How does a binder grip a surface that is greasy in the middle and carries both kinds of charge? The target, a HicB family antitoxin from a type II toxin-antitoxin system of the Bacteroidota/Chlorobiota group, poses this problem. Its site offers a helix bearing hydrophobic and acidic side chains, beside strand and loop residues that include positive ones. The binder is a nanobody. No binding measurements enter here: every structure and outcome is a prediction.

Target sequence: MKKNLRYYLSLNYPIHVERMKDGMYCASISLVRGCKGYATDIAQAVEELQGVKESLFELMMEQGKTIPEPTVHLEIPVREFERLPSRKRLGRFVKTAV

Starting nanobody: QVQLQESGGGLVQAGGSLRLSCAASGRTSRIKTMGWFRQAPGKEREFVAAIVLDTGKTYDADSVKGRFAISRDNAKNTVYLQMNSLKPEDTAVYYCAAMRYVAGEFEAEFFAYWGQGTQVTVSS

Co-folded model of the target and the binder:
Amino acid sequence: MKKNLRYYLSLNYPIHVERMKDGMYCASISLVRGCKGYATDIAQAVEELQGVKESLFELMMEQGKTIPEPTVHLEIPVREFERLPSRKRLGRFVKTAV
Amino acid sequence: QVQLQESGGGLVQAGGSLRLSCAASGRTSRIKTMGWFRQAPGKEREFVAAIVLDTGKTYDADSVKGRFAISRDNAKNTVYLQMNSLKPEDTAVYYCAAMRYVAGEFEAEFFAYWGQGTQVTVSS
């Protein structure tokens, strides 16, 4: 097989993090339904998400489901992008992966 | 390599109570969340309740909130569903299910292991 579990776990999935009403954080991979981790701080929620990702991807492969692969979509207002010193261009994508 | 065995189903009058049990065996260290689904004839399987085994955190469907309570005994690898104030609409086959991770969403497709089901019938 060309695409196994290790292949999918090596892909860079965008992560969304939100603070819920009860003070917990939910880190999620919106591209994959149900792929969410919860904790009282952001770093731990992202860590929980990685465990969920591994278990859920394994289950999806066992079920014969297709695992969506990420694509990078970066929307930057042209004026804001043109104002950036060139040395800051590479770092902005990392900040959106909170 | 995980087996789930339900017990405690049966016939009960409306307003009555039943307690379901689900014992897990085999590679139980892989199980992080256990729960219950039910399926009435001609309907799709629906979520009833779940419990995170490590923390004891519980979740209930709105249709059973305040009437059903899920609990655990980790030493016995068993979860329980206490069903009170039963209604004829609760009549269904109840399935124990288990998930390999801690979750906040409980759709059937996320559960890796399933029991054979136990019939609960609530007479009016």

Numbering runs sequentially along each chain, without an antibody scheme. At the start, the nanobody's CDR3 loop makes most of the contacts. Its Y101 lies against target V52, S55 and L56, and its F110 against target R33 and G34. Salt bridges join its R100 to target E58 and E62, its E105 to K36, its E107 to R33, and its E109 to R33 and K65. From CDR1, R30 also pairs with target E58. All mutations are in the nanobody, and each variant is built on and compared with the best design so far, the incumbent.

Should R100F/E107A be avoided? Yes, predicted binding drops sharply. In the incumbent, these CDR3 residues pair with opposite charges on the target, R100 with E58 and E62, and E107 with R33. Neither phenylalanine nor alanine can form a salt bridge, which may be why the variant finds no reliable placement.

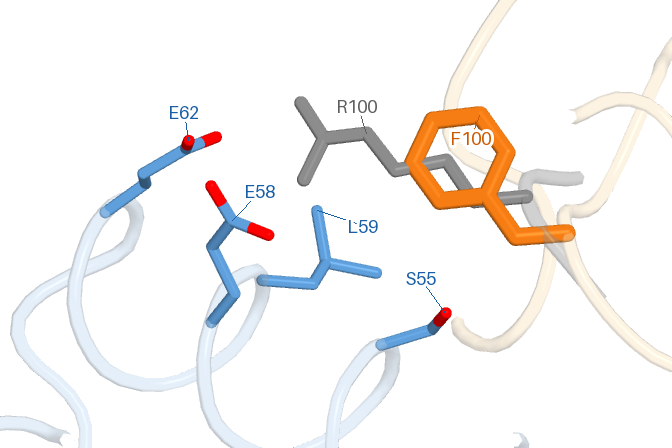
R100F near target S55, E58, L59 and E62, with the old side chain gray, the new one orange and target residues blue. These views use one predicted model apiece and draw its polar contacts as dashes; a bond that most other predictions lack is treated as absent in the text.

What happens to binding in the E109D/A112M variant? It likely goes far down. E109 bridges to target R33 and K65 and makes a backbone hydrogen bond to Q63, while A112, also in CDR3, only grazes target L59. Aspartate keeps the charge but shortens the reach, and methionine adds bulk. Either could be at fault, as the modelled complex is too uncertain to read.

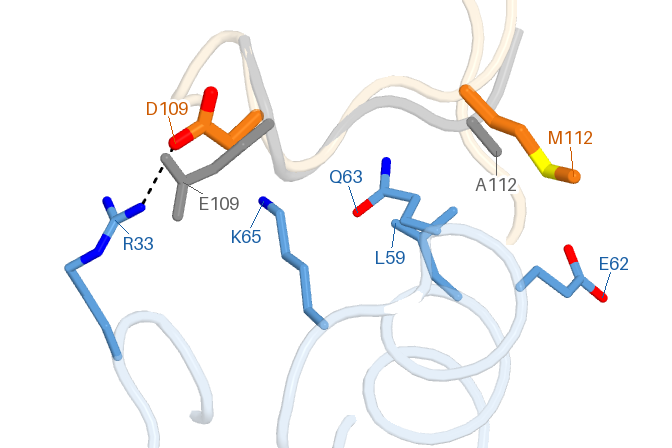
E109D and A112M with target R33, L59, E62, Q63 and K65.

Does the E105D/E107G/F110L variant bind the target less well than the incumbent? Yes, far less well by prediction. The mutations shorten the acid that pairs with target K36, delete one that pairs with R33, and replace the flat ring over R33 and G34 with a branched chain. No dependable binding geometry emerges, and the blame cannot be divided.

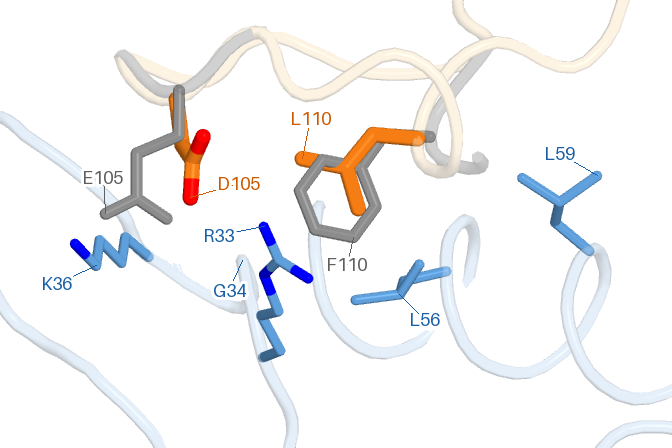
F110L and E105D with target R33, G34, K36, L56 and L59.

Should I expect E105Q/F110E to leave binding intact, or change it? Expect a large change for the worse. Glutamine resembles E105 in shape but lacks the charge for a salt bridge to target K36. Glutamate at 110 might seem a match for target R33, yet it gives up the ring's broad nonpolar face. The new contacts cannot be modelled with confidence.

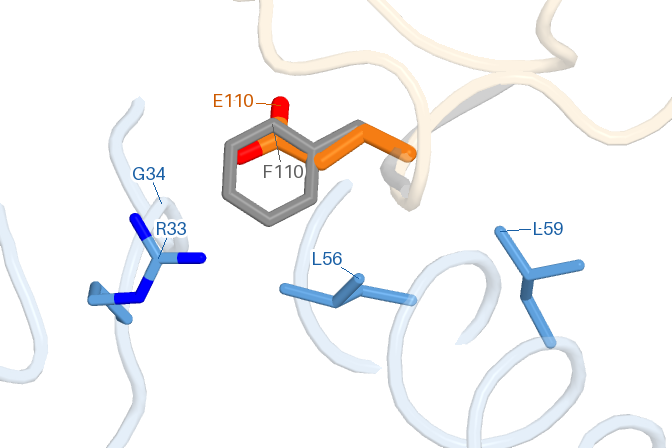
F110E overlaid on the incumbent's pose, with target R33, G34, L56 and L59.

Is it correct to say that the Y101N/F110T variant outperforms the incumbent? Incorrect; it is predicted to underperform badly. Both rings become small polar side chains, and the binding arrangement becomes uncertain. Asparagine probably cannot cover target V52 and L56 as tyrosine does, and threonine offers little surface to R33 and G34.

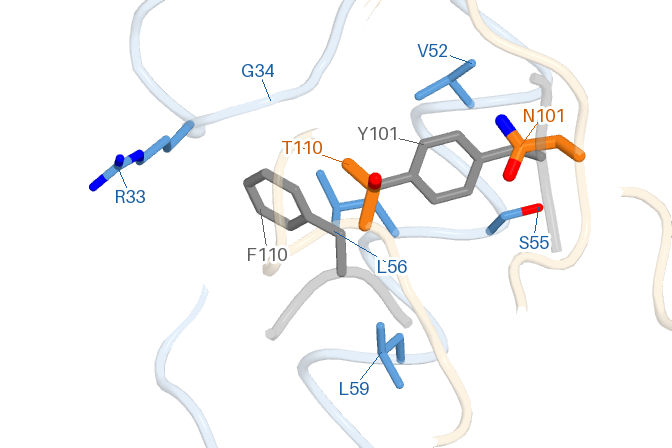
Y101N and F110T with target R33, G34, V52, S55, L56 and L59.

Would T33I/Y101F hurt how this binder sticks to the target? No, it should actually help, and the variant becomes the incumbent. F101 keeps the contacts with target V52, S55 and L56, and shedding the hydroxyl may suit that largely nonpolar patch. Nanobody position 33, in CDR1, makes no lasting contact before or after, though it could act indirectly. Elsewhere, F110 now reaches target L56, while R100 loses its bridge to E58, E105 stops lying against K36, and E107 only brushes R33.

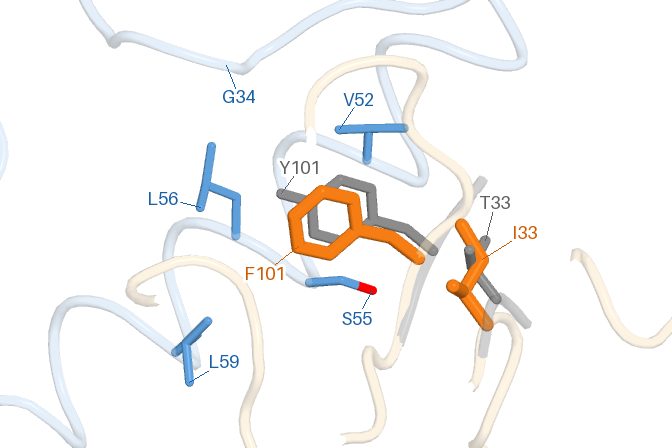
Y101F and T33I with target G34, V52, S55, L56 and L59.

Should D54S/A103S/E107D be avoided? No, it boosts predicted binding, and these mutations are carried forward too. D107 forms a salt bridge with target R33, so the shorter acid may place its charge better. R100 also gains a backbone hydrogen bond to target S55, and E105 settles against K36 again. Positions 54 in CDR2 and 103 in CDR3 have no regular target contact in either form, but their share in the gain is unknown.

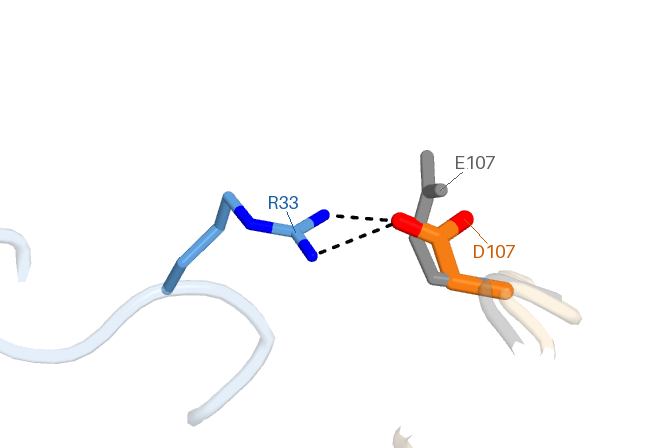
E107D with target R33.

What happens to binding in the R100N/D107W/E109L variant? It likely falls steeply. Neutral side chains replace the partner of target E62 and both acids that hold target R33, one of which also holds K65. The model cannot place this variant convincingly, which suggests that hydrophobic bulk is a poor substitute for paired charges here.

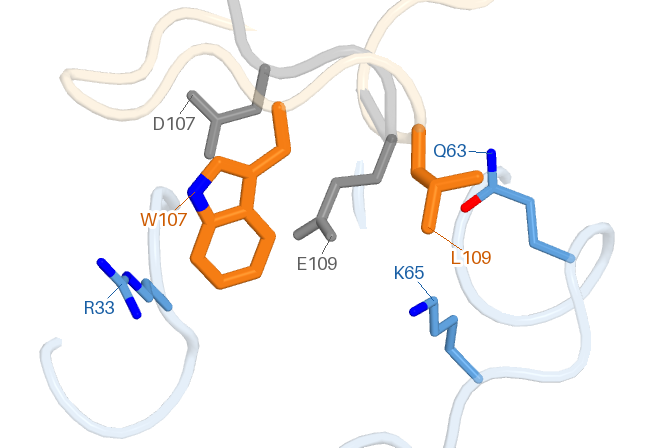
E109L and D107W with target R33, Q63 and K65.

Does the V102A/E105Y/A112L variant bind less well than the incumbent? Yes, it is computed to bind much less well. In CDR3, V102 just skims target V52, as A112 skims L59, whereas E105 both lies along K36 and pairs with its charge. Tyrosine forfeits that pairing, and leucine may crowd L59. With no trustworthy complex to inspect, both explanations remain guesses.

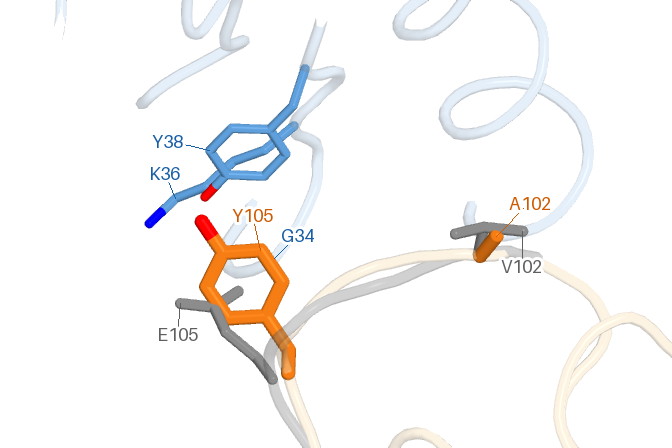
E105Y and V102A overlaid on the incumbent's pose, with target G34, K36 and Y38.

Should I expect D107R/F110I to leave binding intact, or change it? Change it, and by prediction much for the worse. Arginine puts a positive charge where D107 pairs with target R33, inviting repulsion. Isoleucine removes the ring that spans target R33, G34 and L56. How this variant would sit on the target is unresolved.

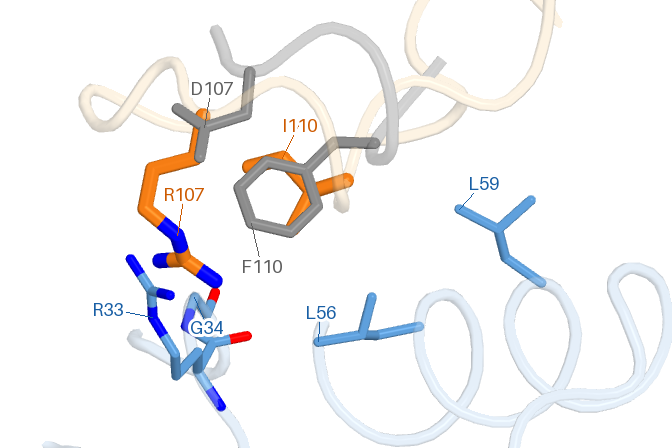
F110I and D107R with target R33, G34, L56 and L59.

Is it correct to say that the G104M/A108E variant outperforms the incumbent? Correct; it does so in the prediction and takes over as incumbent. Both positions lie in CDR3. G104 makes no lasting target contact, but M104 rests against Y38 on a target strand, and a flexible, sulfur-containing chain suits an aromatic face. This added contact is a plausible source of the gain. Position 108 stays without a regular contact, although an indirect effect is possible.

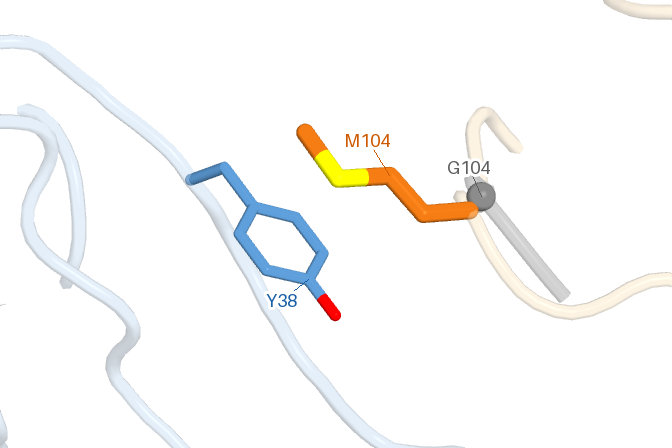
G104M with target Y38.

Would R100K/F101G hurt how this binder sticks to the target? Yes, it is predicted to hurt greatly. Lysine keeps the charge that R100 presents to target E62, with less reach and fewer hydrogen-bond donors. Glycine removes the whole side chain covering target V52, S55 and L56. No clear pose results, and beside so drastic a change, lysine itself cannot be judged.

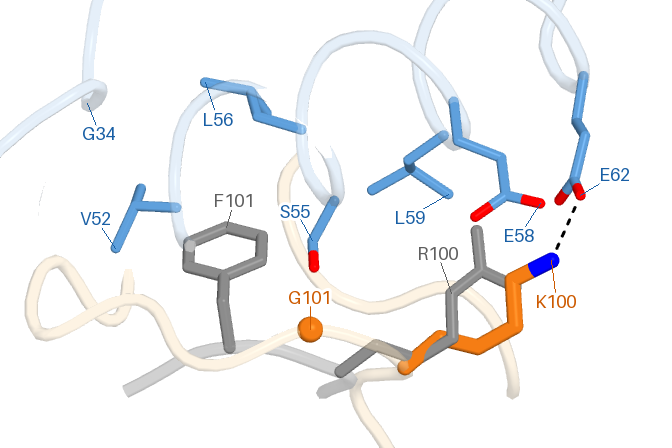
F101G and R100K with target G34, V52, S55, L56, E58, L59 and E62.

Should E109R/F110I be avoided? Yes, modelled binding drops heavily. R109 lies against target R33, bringing like charges together, and the salt bridges of E109 and its backbone bond to Q63 are gone. I110 keeps target L56 but lets go of R33 and G34. A112 moves against target L59, which apparently does not compensate.

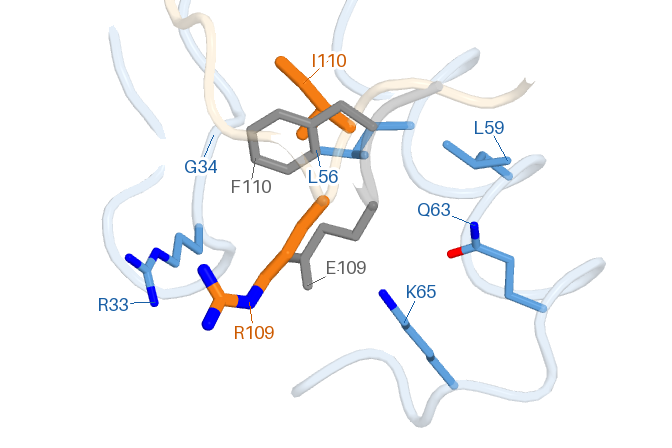
E109R and F110I with target R33, G34, L56, L59, Q63 and K65.

What happens to binding in the F101M/F110I variant? It likely goes down a long way. M101 holds target V52 and S55 but loses L56, and I110 holds G34 and L56 but loses R33. The loop seems to shift: E105 now touches and hydrogen-bonds to target Y38, while E109 leans on R33 and releases Q63 and K65. Both replacements are hydrophobic, so the shape of one or both rings probably matters.

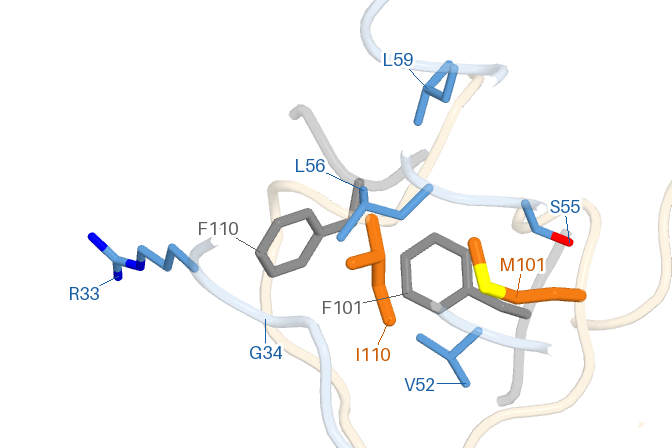
F101M and F110I with target R33, G34, V52, S55, L56 and L59.

Does the R100V/M104F variant bind less well than the incumbent? Yes, far less well according to the prediction. F104 still rests on target Y38, as methionine does. V100, short and uncharged, loses the salt bridge to target E62 and makes only glancing contact with S55. That loss is the likelier cause, though phenylalanine may contribute.

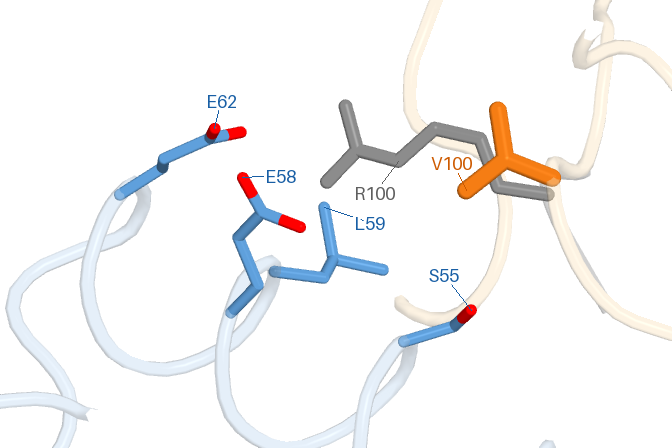
R100V with target S55, E58, L59 and E62.

Should I expect F110M/A112Y to leave binding intact, or change it? Expect it to become much weaker. Methionine trades the rigid ring over target R33, G34 and L56 for a flexible chain, and tyrosine brings a large ring where alanine sits close to target L59. Poorer coverage or crowding could explain why the model settles on no credible complex.

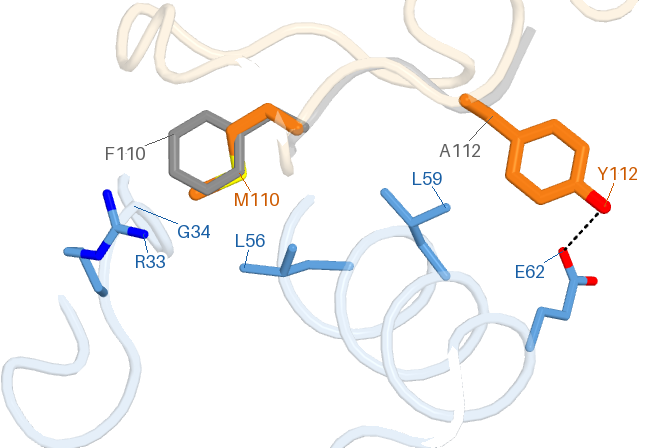
F110M and A112Y with target R33, G34, L56, L59 and E62.

Is it correct to say that the F101Y/M104G variant outperforms the incumbent? Incorrect; its predicted binding is far poorer. Both positions return to their starting residues. Y101 touches the same target residues as F101, namely V52, S55 and L56, so the contacts reveal no cost for the hydroxyl. G104 gives up target Y38. The result supports keeping F101 and M104 without separating their contributions.

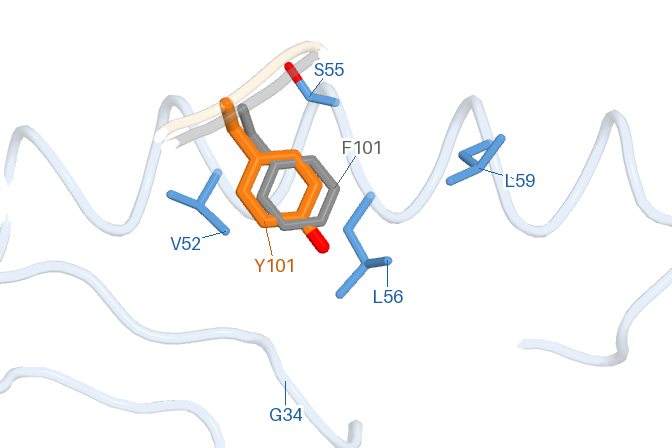
F101Y with target G34, V52, S55, L56 and L59.

The best design overall carries T33I/D54S/Y101F/A103S/G104M/E107D/A108E. It is predicted to bind far better than the starting nanobody, and its interface is modelled with confidence.

Final nanobody: QVQLQESGGGLVQAGGSLRLSCAASGRTSRIKIMGWFRQAPGKEREFVAAIVLSTGKTYDADSVKGRFAISRDNAKNTVYLQMNSLKPEDTAVYYCAAMRFVSMEFDEEFFAYWGQGTQVTVSS

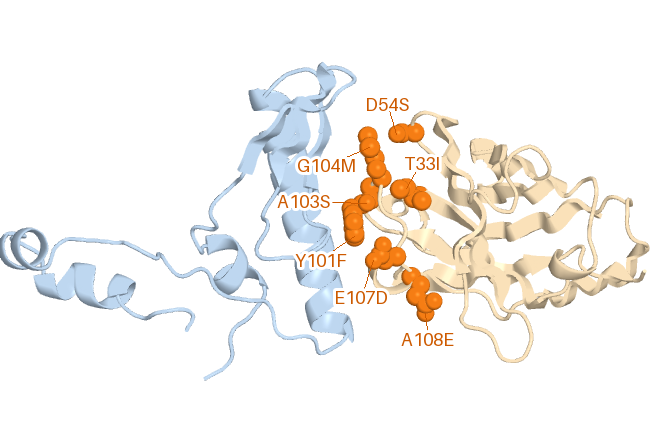
The whole final complex, with the target pale blue, the nanobody pale orange and side chains that differ from the start as orange spheres.

What, then, does this target want? Since no mutation is tested alone, each preference is an inference. The predictions favor a CDR3 with a nonpolar center: phenylalanine at 101 against target V52, S55 and L56, phenylalanine at 110 across R33, G34 and L56, and methionine at 104 on Y38. Around that center they favor matched charges, with nanobody R100 facing target E62, E105 facing K36, D107 facing R33, and E109 joining R33 and K65. In CDR1, R30 pairs with target E58, though it is never varied.

The predictions disfavor variants that remove either ring, even for another hydrophobic side chain, that neutralize the paired charges, or that set a positive residue beside target R33. Bulk at nanobody position 112 also appears only in poorly performing variants. Length seems to count along with charge: the favored design has the shorter acid at 107 and the longer one at 105 and 109.